# Minibinder replacements against a DUF402 domain-containing protein

Target sequence: MVLLAAGRPWVAWWVGDPADRRLEIDVCLPPEITEAGWRYIDLELDPVLHERDSRVEIEDWDEYEQSCRNGWMSADEAKLAQSTAEDRAGALRRRDEPWQERGWQMLSQQT

Starting binder sequence: RISAREAYRRAKEKLRGSSLLEQYFAIDRPLEEVDGELFVPTRFVGALPVGAPDELVEEVLRRIRQ

This is the structural model for those sequences.
């Protein structure tokens, strides 16, 4: 289950792994969405909320730093990625957005 | 079978070191729209380096429709 919205630089993934249920945010350039599918350019950083213990962390800092060193992201893209990841990690810790629980409810209802 | 997220992670590992990657997904039904936000069941289709030839992009887009 994925949450998409046009014009924003992240998407949310509900991962129903029995060993590690988690809500993962992909920081990305704003996705392109069509009737049949969607696509995005991944900017490396992944804020993650682990549901078992409510732990939040930002994953893939090493890939992010490597992409910056290799010049694959512009300075503006790198700044967008870091600020977006930190903002989304804060939102995950606060649990103040209604869509966080709704994604789990939709998974449980097989929608 | 593996989840769309796990398939995506495996493709990202396989292509690491080439460039940023563009990731391609199919939308499964049913989906739900709420206030301009889409909750979509999704399936991973493929990944390509940014700037990949149009021929490869068209092949991935064709797979989305399968």

The target is a DUF402 domain-containing protein from Micromonosporaceae. The 66-residue binder pairs its first strand with target Ala36 to Asp42 and its second with target Val2 to Leu4. Its first helix faces target Trp13 and an acidic patch that includes target Glu24, Asp26 and Asp46.

All structures and effects on binding here are computed estimates, not measurements. Target residues are labelled as such, and all others belong to the binder. Each trial starts from the baseline, the best design so far, and its replacements are kept only where stated.

## Trial 1: p.Tyr8Gln

Tyr8, in the first helix, hydrogen-bonds to target Asp42. It would seem that p.Tyr8Gln leaves predicted affinity higher. Gln8 bonds to target Asp26 and Tyr40 instead, while Gln23 takes up target Asp42. The smaller amide probably fits this polar patch better, and it joins the baseline.

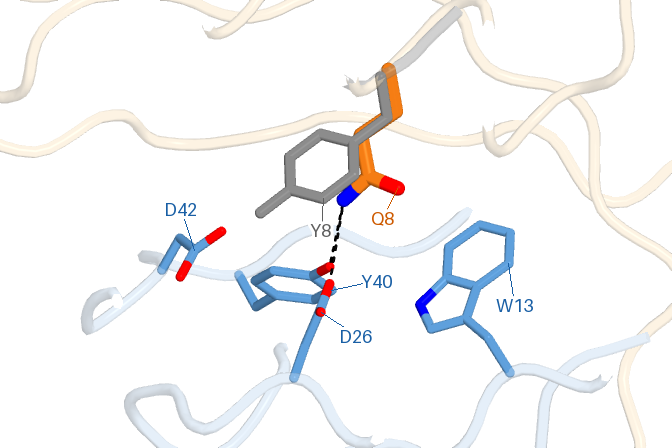
p.Tyr8Gln, with the old side chain gray, the new one orange, and target Trp13, Asp26, Tyr40 and Asp42 blue. In every panel, a dashed line is a polar contact in that particular model; some don't hold up in repeat predictions, and the text doesn't count them.

## Trial 2: p.Arg5Lys + p.Ser18His

Helix residue Arg5 rests on target Trp13 and forms salt bridges with the acidic patch; loop residue Ser18 grazes target Trp72. The modelled interaction with this variant suffers greatly. The binder shifts, Lys5 holds no stable contact, and His18 meets target Arg39 and Ile41. Either replacement could drive the move.

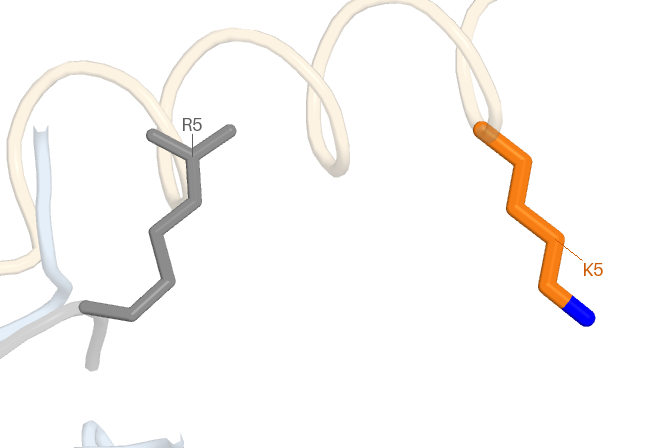
p.Arg5Lys, with the old binder overlaid on the new pose and no target residue near enough to draw.

## Trial 3: p.Tyr24Glu

Tyr24, in the first strand, lies against target Arg39. Computationally, the binder carrying p.Tyr24Glu binds far less favorably than the baseline. Glu24 adds a salt bridge to that arginine, but Leu21 and Gln23 lose their hydrogen bonds to target Asp42. The ring may support strand pairing better than a charge does.

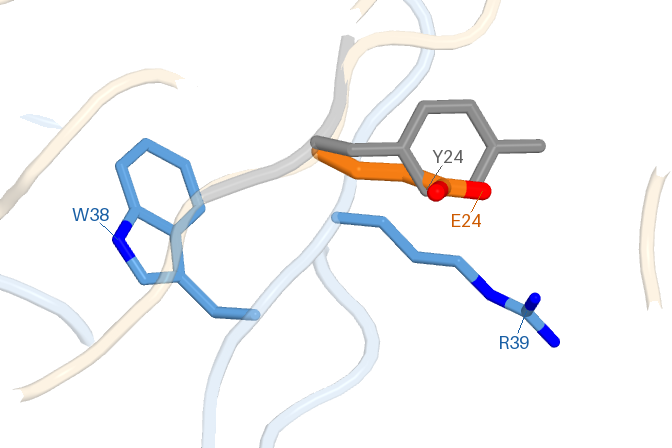
p.Tyr24Glu beside target Trp38 and Arg39.

## Trial 4: p.Tyr24Ala + p.Val40Leu

Tyr24 covers target Arg39, while Val40, in the second strand, pairs with target Val2 and touches target Leu4. Predicted binding deteriorates sharply, and the binder cannot be placed reliably. Both replacements remove residues that favor strands, which may contribute.

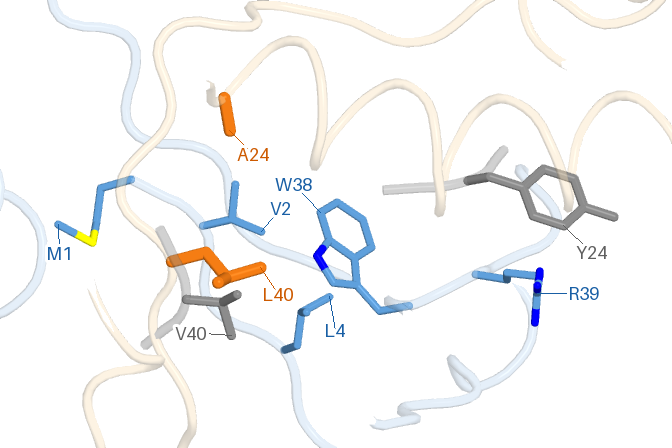
p.Tyr24Ala + p.Val40Leu with target Met1, Val2, Leu4, Trp38 and Arg39.

## Trial 5: p.Leu20Ile + p.Glu22Gly

Loop residue Leu20 nestles among target Ile41, Glu44, Trp72 and Met73; strand residue Glu22 bridges to target Arg39 and touches target Ile41. With these replacements, the target is expected to find the binder a much looser partner. No dependable arrangement emerges. Glycine may loosen the strand, or isoleucine's branching may fit poorly.

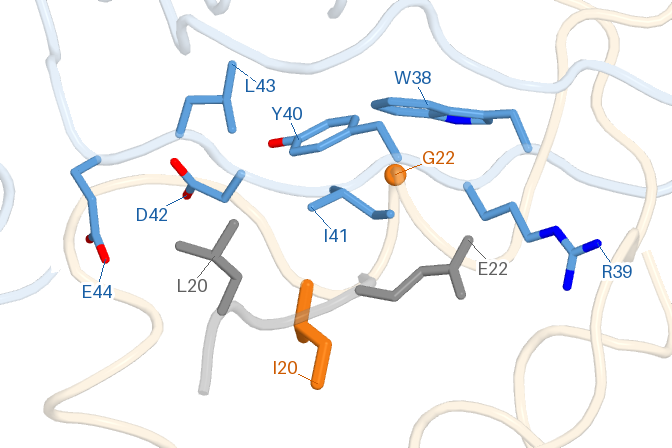
p.Leu20Ile + p.Glu22Gly overlaid on the earlier pose, along target Trp38 to Glu44.

## Trial 6: p.Glu22Trp

Glu22, the partner of target Arg39 and Ile41, now changes alone. Set against the baseline, the variant is a weaker predicted binder. Trp22 lies along target Trp38, Arg39 and Tyr40 in a shifted pose, and Arg5 loses target Trp13, Glu24 and Asp26. Accommodating the bulky ring seems to displace the helix.

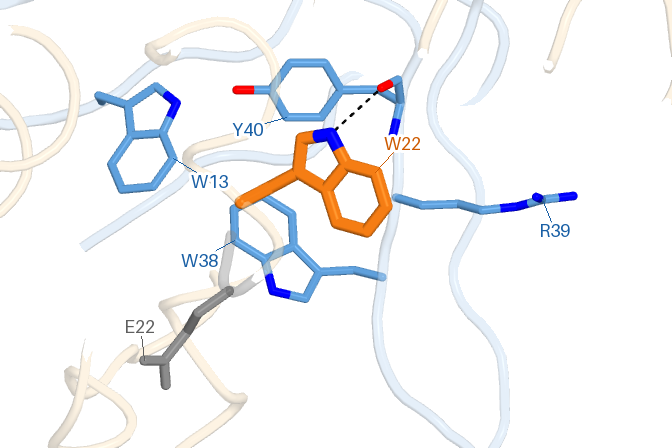
p.Glu22Trp near target Trp13, Trp38, Arg39 and Tyr40, with the old binder overlaid on the new pose.

## Trial 7: p.Gln8Arg + p.Arg16Lys

Gln8 hydrogen-bonds to target Asp26 and Tyr40, and loop residue Arg16 brushes target Glu63. The pair appears to leave computed affinity lower. Arg8 bridges to target Asp26, Asp42, Asp46 and Asp60, while Lys16 finds no lasting partner. Arg5 and Lys12 both lose salt bridges, suggesting that Arg8 competes with its neighbors.

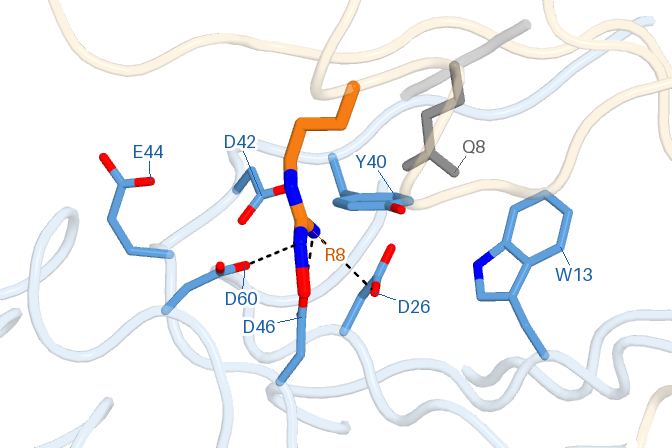
p.Gln8Arg among target Asp26, Tyr40, Asp42, Asp46 and Asp60.

## Trial 8: p.Phe39Asn

Phe39, in the second strand, fills a pocket lined by target Met1, Leu3, Trp14, Trp99, Arg102, Gly103 and Met106. The predicted interaction suffers severely, leaving the binder's position uncertain. A small polar amide presumably cannot replace a ring in this largely hydrophobic pocket.

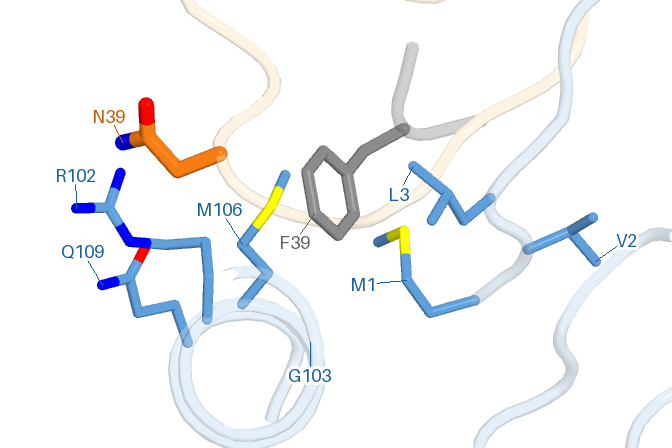
p.Phe39Asn overlaid on the earlier pose, near target Met1, Leu3, Arg102, Gly103 and Met106.

## Trial 9: p.Phe25Val + p.Leu38Ile

Phe25, in the first strand, contacts target Trp13, Trp38 and Tyr40; Leu38, in the second, pairs with target Leu4. Computationally, this variant compares very unfavorably with the baseline. Both positions keep their backbone bonds, but Val25 retains side-chain packing only against target Trp13. The thinner aromatic cluster is a plausible cause, though Ile38 may contribute.

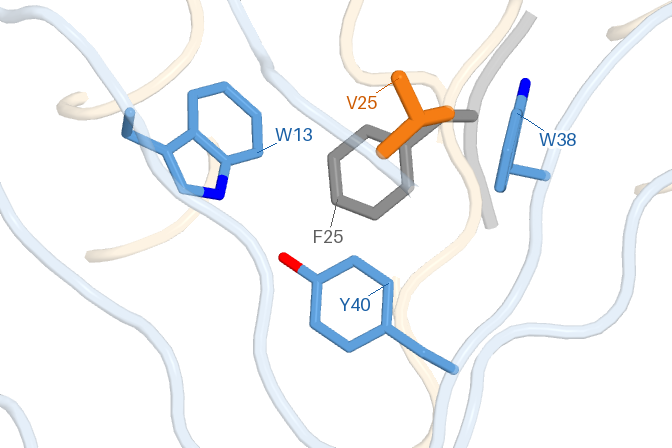
p.Phe25Val with target Trp13, Trp38 and Tyr40.

## Trial 10: p.Ser18Met + p.Ile27His

Ser18 skims target Trp72, while Ile27, in the first strand, pairs with target Ala36 and lies over target Gly37 and Trp38. Modelled binding deteriorates greatly, with no trustworthy placement. Histidine may disrupt Ile27's packing, but its effect cannot be separated from that of Met18.

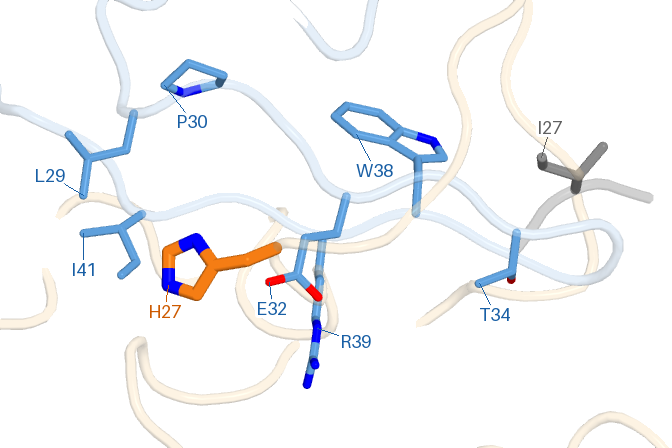
p.Ile27His overlaid on the earlier pose, near target Leu29, Pro30, Thr34 and Trp38.

## Trial 11: p.Arg9Lys + p.Gln23Phe

Helix residue Arg9 has no regular partner; strand residue Gln23 pairs with target Tyr40 and hydrogen-bonds to target Asp42. With both replaced, the target is predicted to find the binder a tighter partner. Lys9 bridges to target Glu24, despite the like charge of nearby target Arg22. Phe23 keeps the backbone bond and leans on target Tyr40 and Asp42. Either gain could matter, and both replacements enter the baseline.

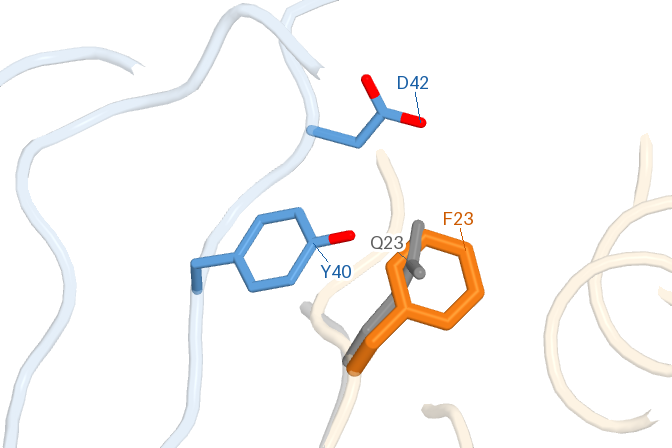
p.Gln23Phe beside target Tyr40 and Asp42.

## Trial 12: p.Arg5Tyr + p.Leu38Asn

Arg5 engages target Trp13, Glu24 and Asp26, and Leu38 adjoins target Leu4. Set against the baseline, the variant is an about equivalent predicted binder. Tyr5 covers target Trp13 and Val15 and hydrogen-bonds to target Glu24, perhaps offsetting the lost salt bridges. Asn38 preserves the backbone pairing.

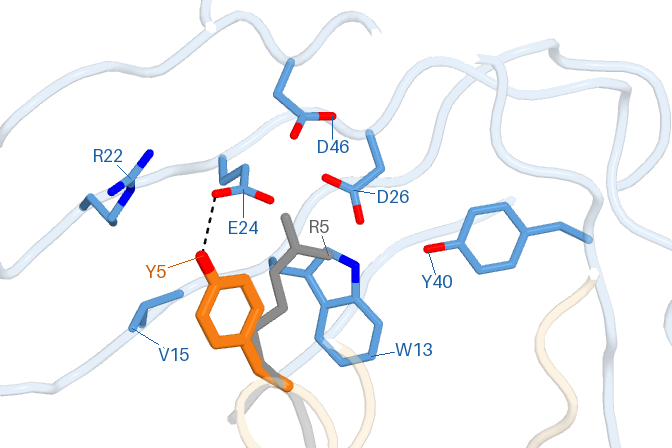
p.Arg5Tyr with target Trp13, Val15, Glu24 and Asp26.

## Trial 13: p.Phe23Arg + p.Leu38Met

Phe23 rests on target Tyr40 and Asp42, and Leu38 on target Leu4. These replacements would seem to leave predicted affinity much lower. Arg23 adds a salt bridge to target Asp42 and Met38 stays paired, while Glu32 loses its bridge to target Arg102. The contacts do not readily explain so large a drop.

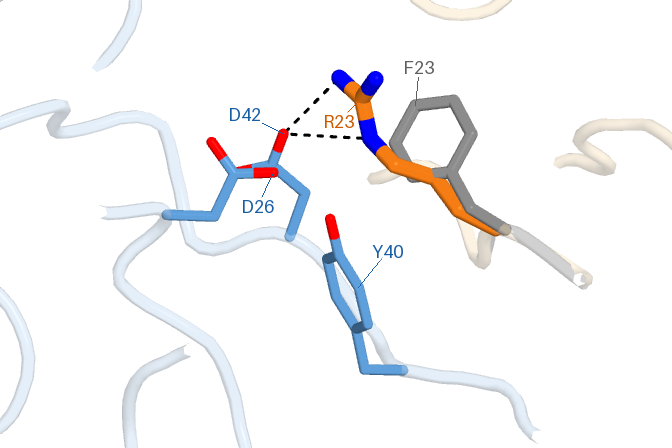
p.Phe23Arg near target Asp26, Tyr40 and Asp42.

## Trial 14: p.Arg5Lys + p.Leu38Phe

Arg5 spans target Trp13, Glu24 and Asp26, and Leu38 pairs with target Leu4. The modelled interaction is essentially unaffected. Lys5 keeps those partners and adds target Val15, and Phe38 keeps the backbone bond. This casts suspicion on His18 in trial 2, although the baselines differ.

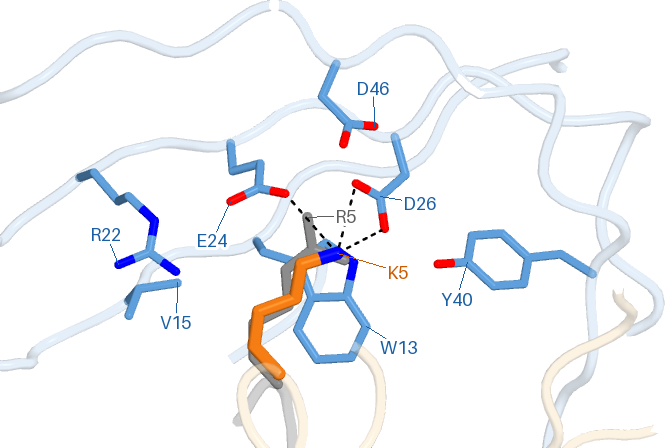
p.Arg5Lys with target Trp13, Val15, Glu24 and Asp26.

## Trial 15: p.Arg5Met + p.Val40Arg

Arg5 reaches the acidic patch, and Val40 holds target Val2 and Leu4. Computationally, this variant binds less favorably than the baseline. Met5 touches target Trp13 and Val15 without salt bridges, Arg40 makes only glancing contact, and positions 38 and 40 lose their backbone bonds. Since uncharged Tyr5 is tolerated, the broken pairing seems the likelier cause.

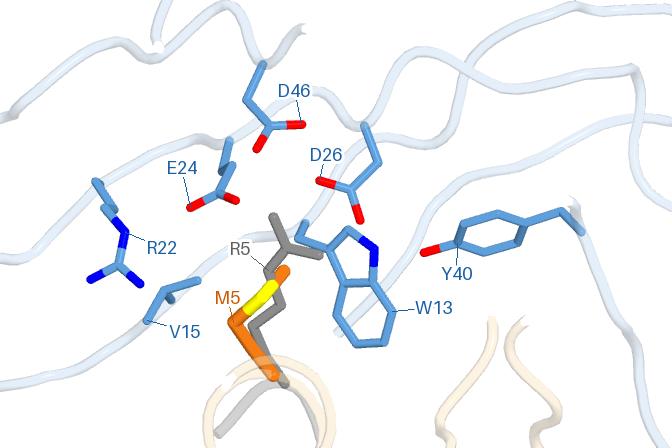
p.Arg5Met with target Trp13, Val15, Glu24 and Asp26.

## Trial 16: p.Pro41Leu + p.Thr42Ser

In the second strand, Pro41 scarcely reaches target Met1 and Gln110; Thr42 touches target Val2 and Trp13 and hydrogen-bonds to target Trp38. Predicted binding improves. Leu41 settles against target Met1, Ser42 keeps the hydrogen bond, and Leu31 gains target Met1 and Met106. Removing proline may ease the strand into place, though neither replacement is tested alone. Both join the baseline.

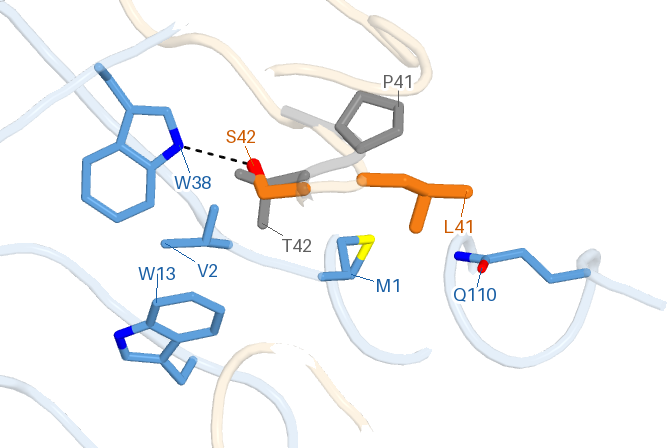
p.Pro41Leu + p.Thr42Ser with target Met1, Val2, Trp13, Trp38 and Gln110.

## Trial 17: p.Gly17Arg + p.Glu22Arg

Loop residue Gly17 grazes target Trp72, and Glu22 bridges to target Arg39. With both arginines installed, the target is expected to find the binder a roughly unchanged partner. Arg17 bridges to target Glu44 and rests on target Trp72. Arg22 lies along target Arg39 to Ile41, bringing like charges together. Gain and repulsion may cancel.

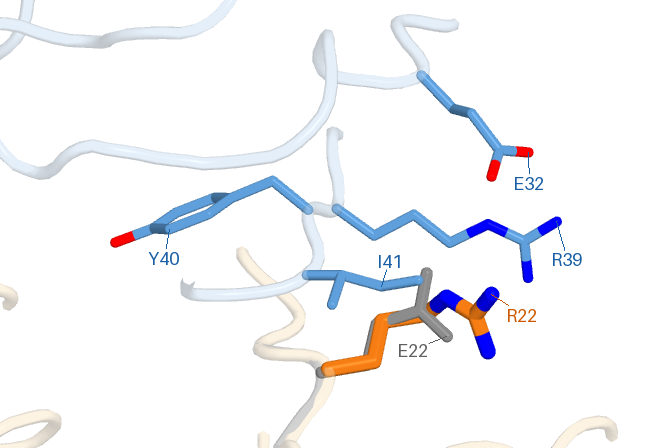
p.Glu22Arg near target Glu32, Arg39, Tyr40 and Ile41.

## Trial 18: p.Leu20Phe + p.Ala26Val

Leu20 sits among target Ile41, Glu44, Trp72 and Met73, and strand residue Ala26 skims target Ala36 and Gly37. Against the baseline, this variant is a weaker predicted binder. Phe20 trades target Ile41 for target Leu43 and Ser67, while Val26 stays peripheral. The ring may fit less well, though Val26 cannot be ruled out.

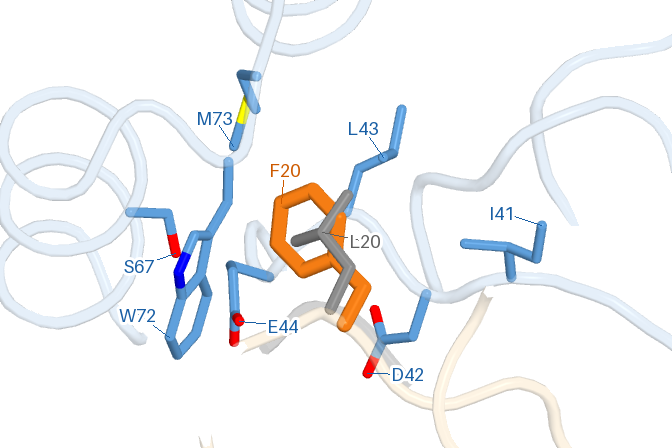
p.Leu20Phe among target Ile41, Leu43, Ser67, Trp72 and Met73.

## Trial 19: p.Glu22Val + p.Leu41Pro

Glu22 contacts target Arg39 and Ile41, and Leu41 contacts target Met1. The pair appears to leave computed affinity lower. Val22 keeps the packing without the salt bridge, while Pro41 and Leu31 no longer pack against target Met1. This fits a role for Leu41, without isolating it.

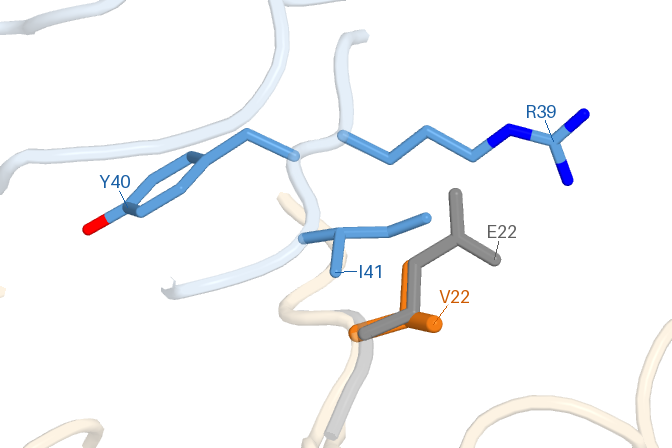
p.Glu22Val beside target Arg39, Tyr40 and Ile41.

## Final design: p.Tyr8Gln + p.Arg9Lys + p.Gln23Phe + p.Pro41Leu + p.Thr42Ser

The best design comes from trial 16. Its interface is modelled with confidence, and its predicted binding is far better than the starting design's.

Final binder sequence: RISAREAQKRAKEKLRGSSLLEFYFAIDRPLEEVDGELFVLSRFVGALPVGAPDELVEEVLRRIRQ

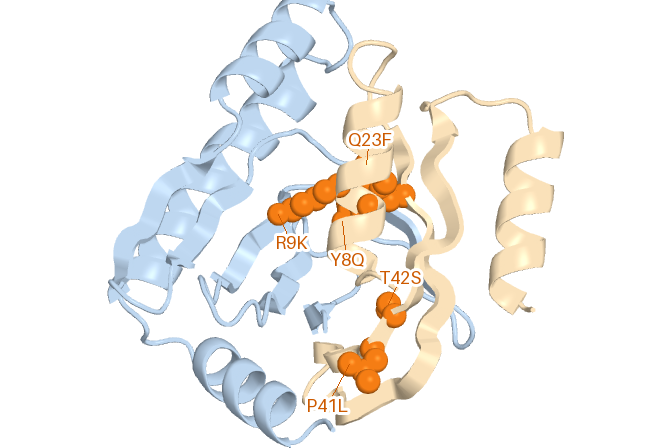
The final complex, with the target pale blue, the binder pale orange and side chains that differ from the start as orange spheres.

## What the target wants from a binder

The predictions favor two paired strands supported by hydrophobic side chains. Single replacements give the clearest evidence: aromatic Phe39 in its pocket and Tyr24 over target Arg39. Combined replacements suggest keeping Leu20, Ile27, Val40 and Leu41 aliphatic and Phe23 and Phe25 aromatic, with a hydroxyl at position 42 for target Trp38. Position 38 seems to work mainly through its backbone.

In the helix, the predictions favor neutral, polar Gln8 among the positive Arg5, Lys9 and Lys12, though position 5 tolerates some variety. They disfavor tryptophan at 22 and, less certainly, proline at 41 and arginine at 8, 23 or 40. A new salt bridge is no guarantee of better predicted binding, especially when strand pairing or neighboring contacts are lost.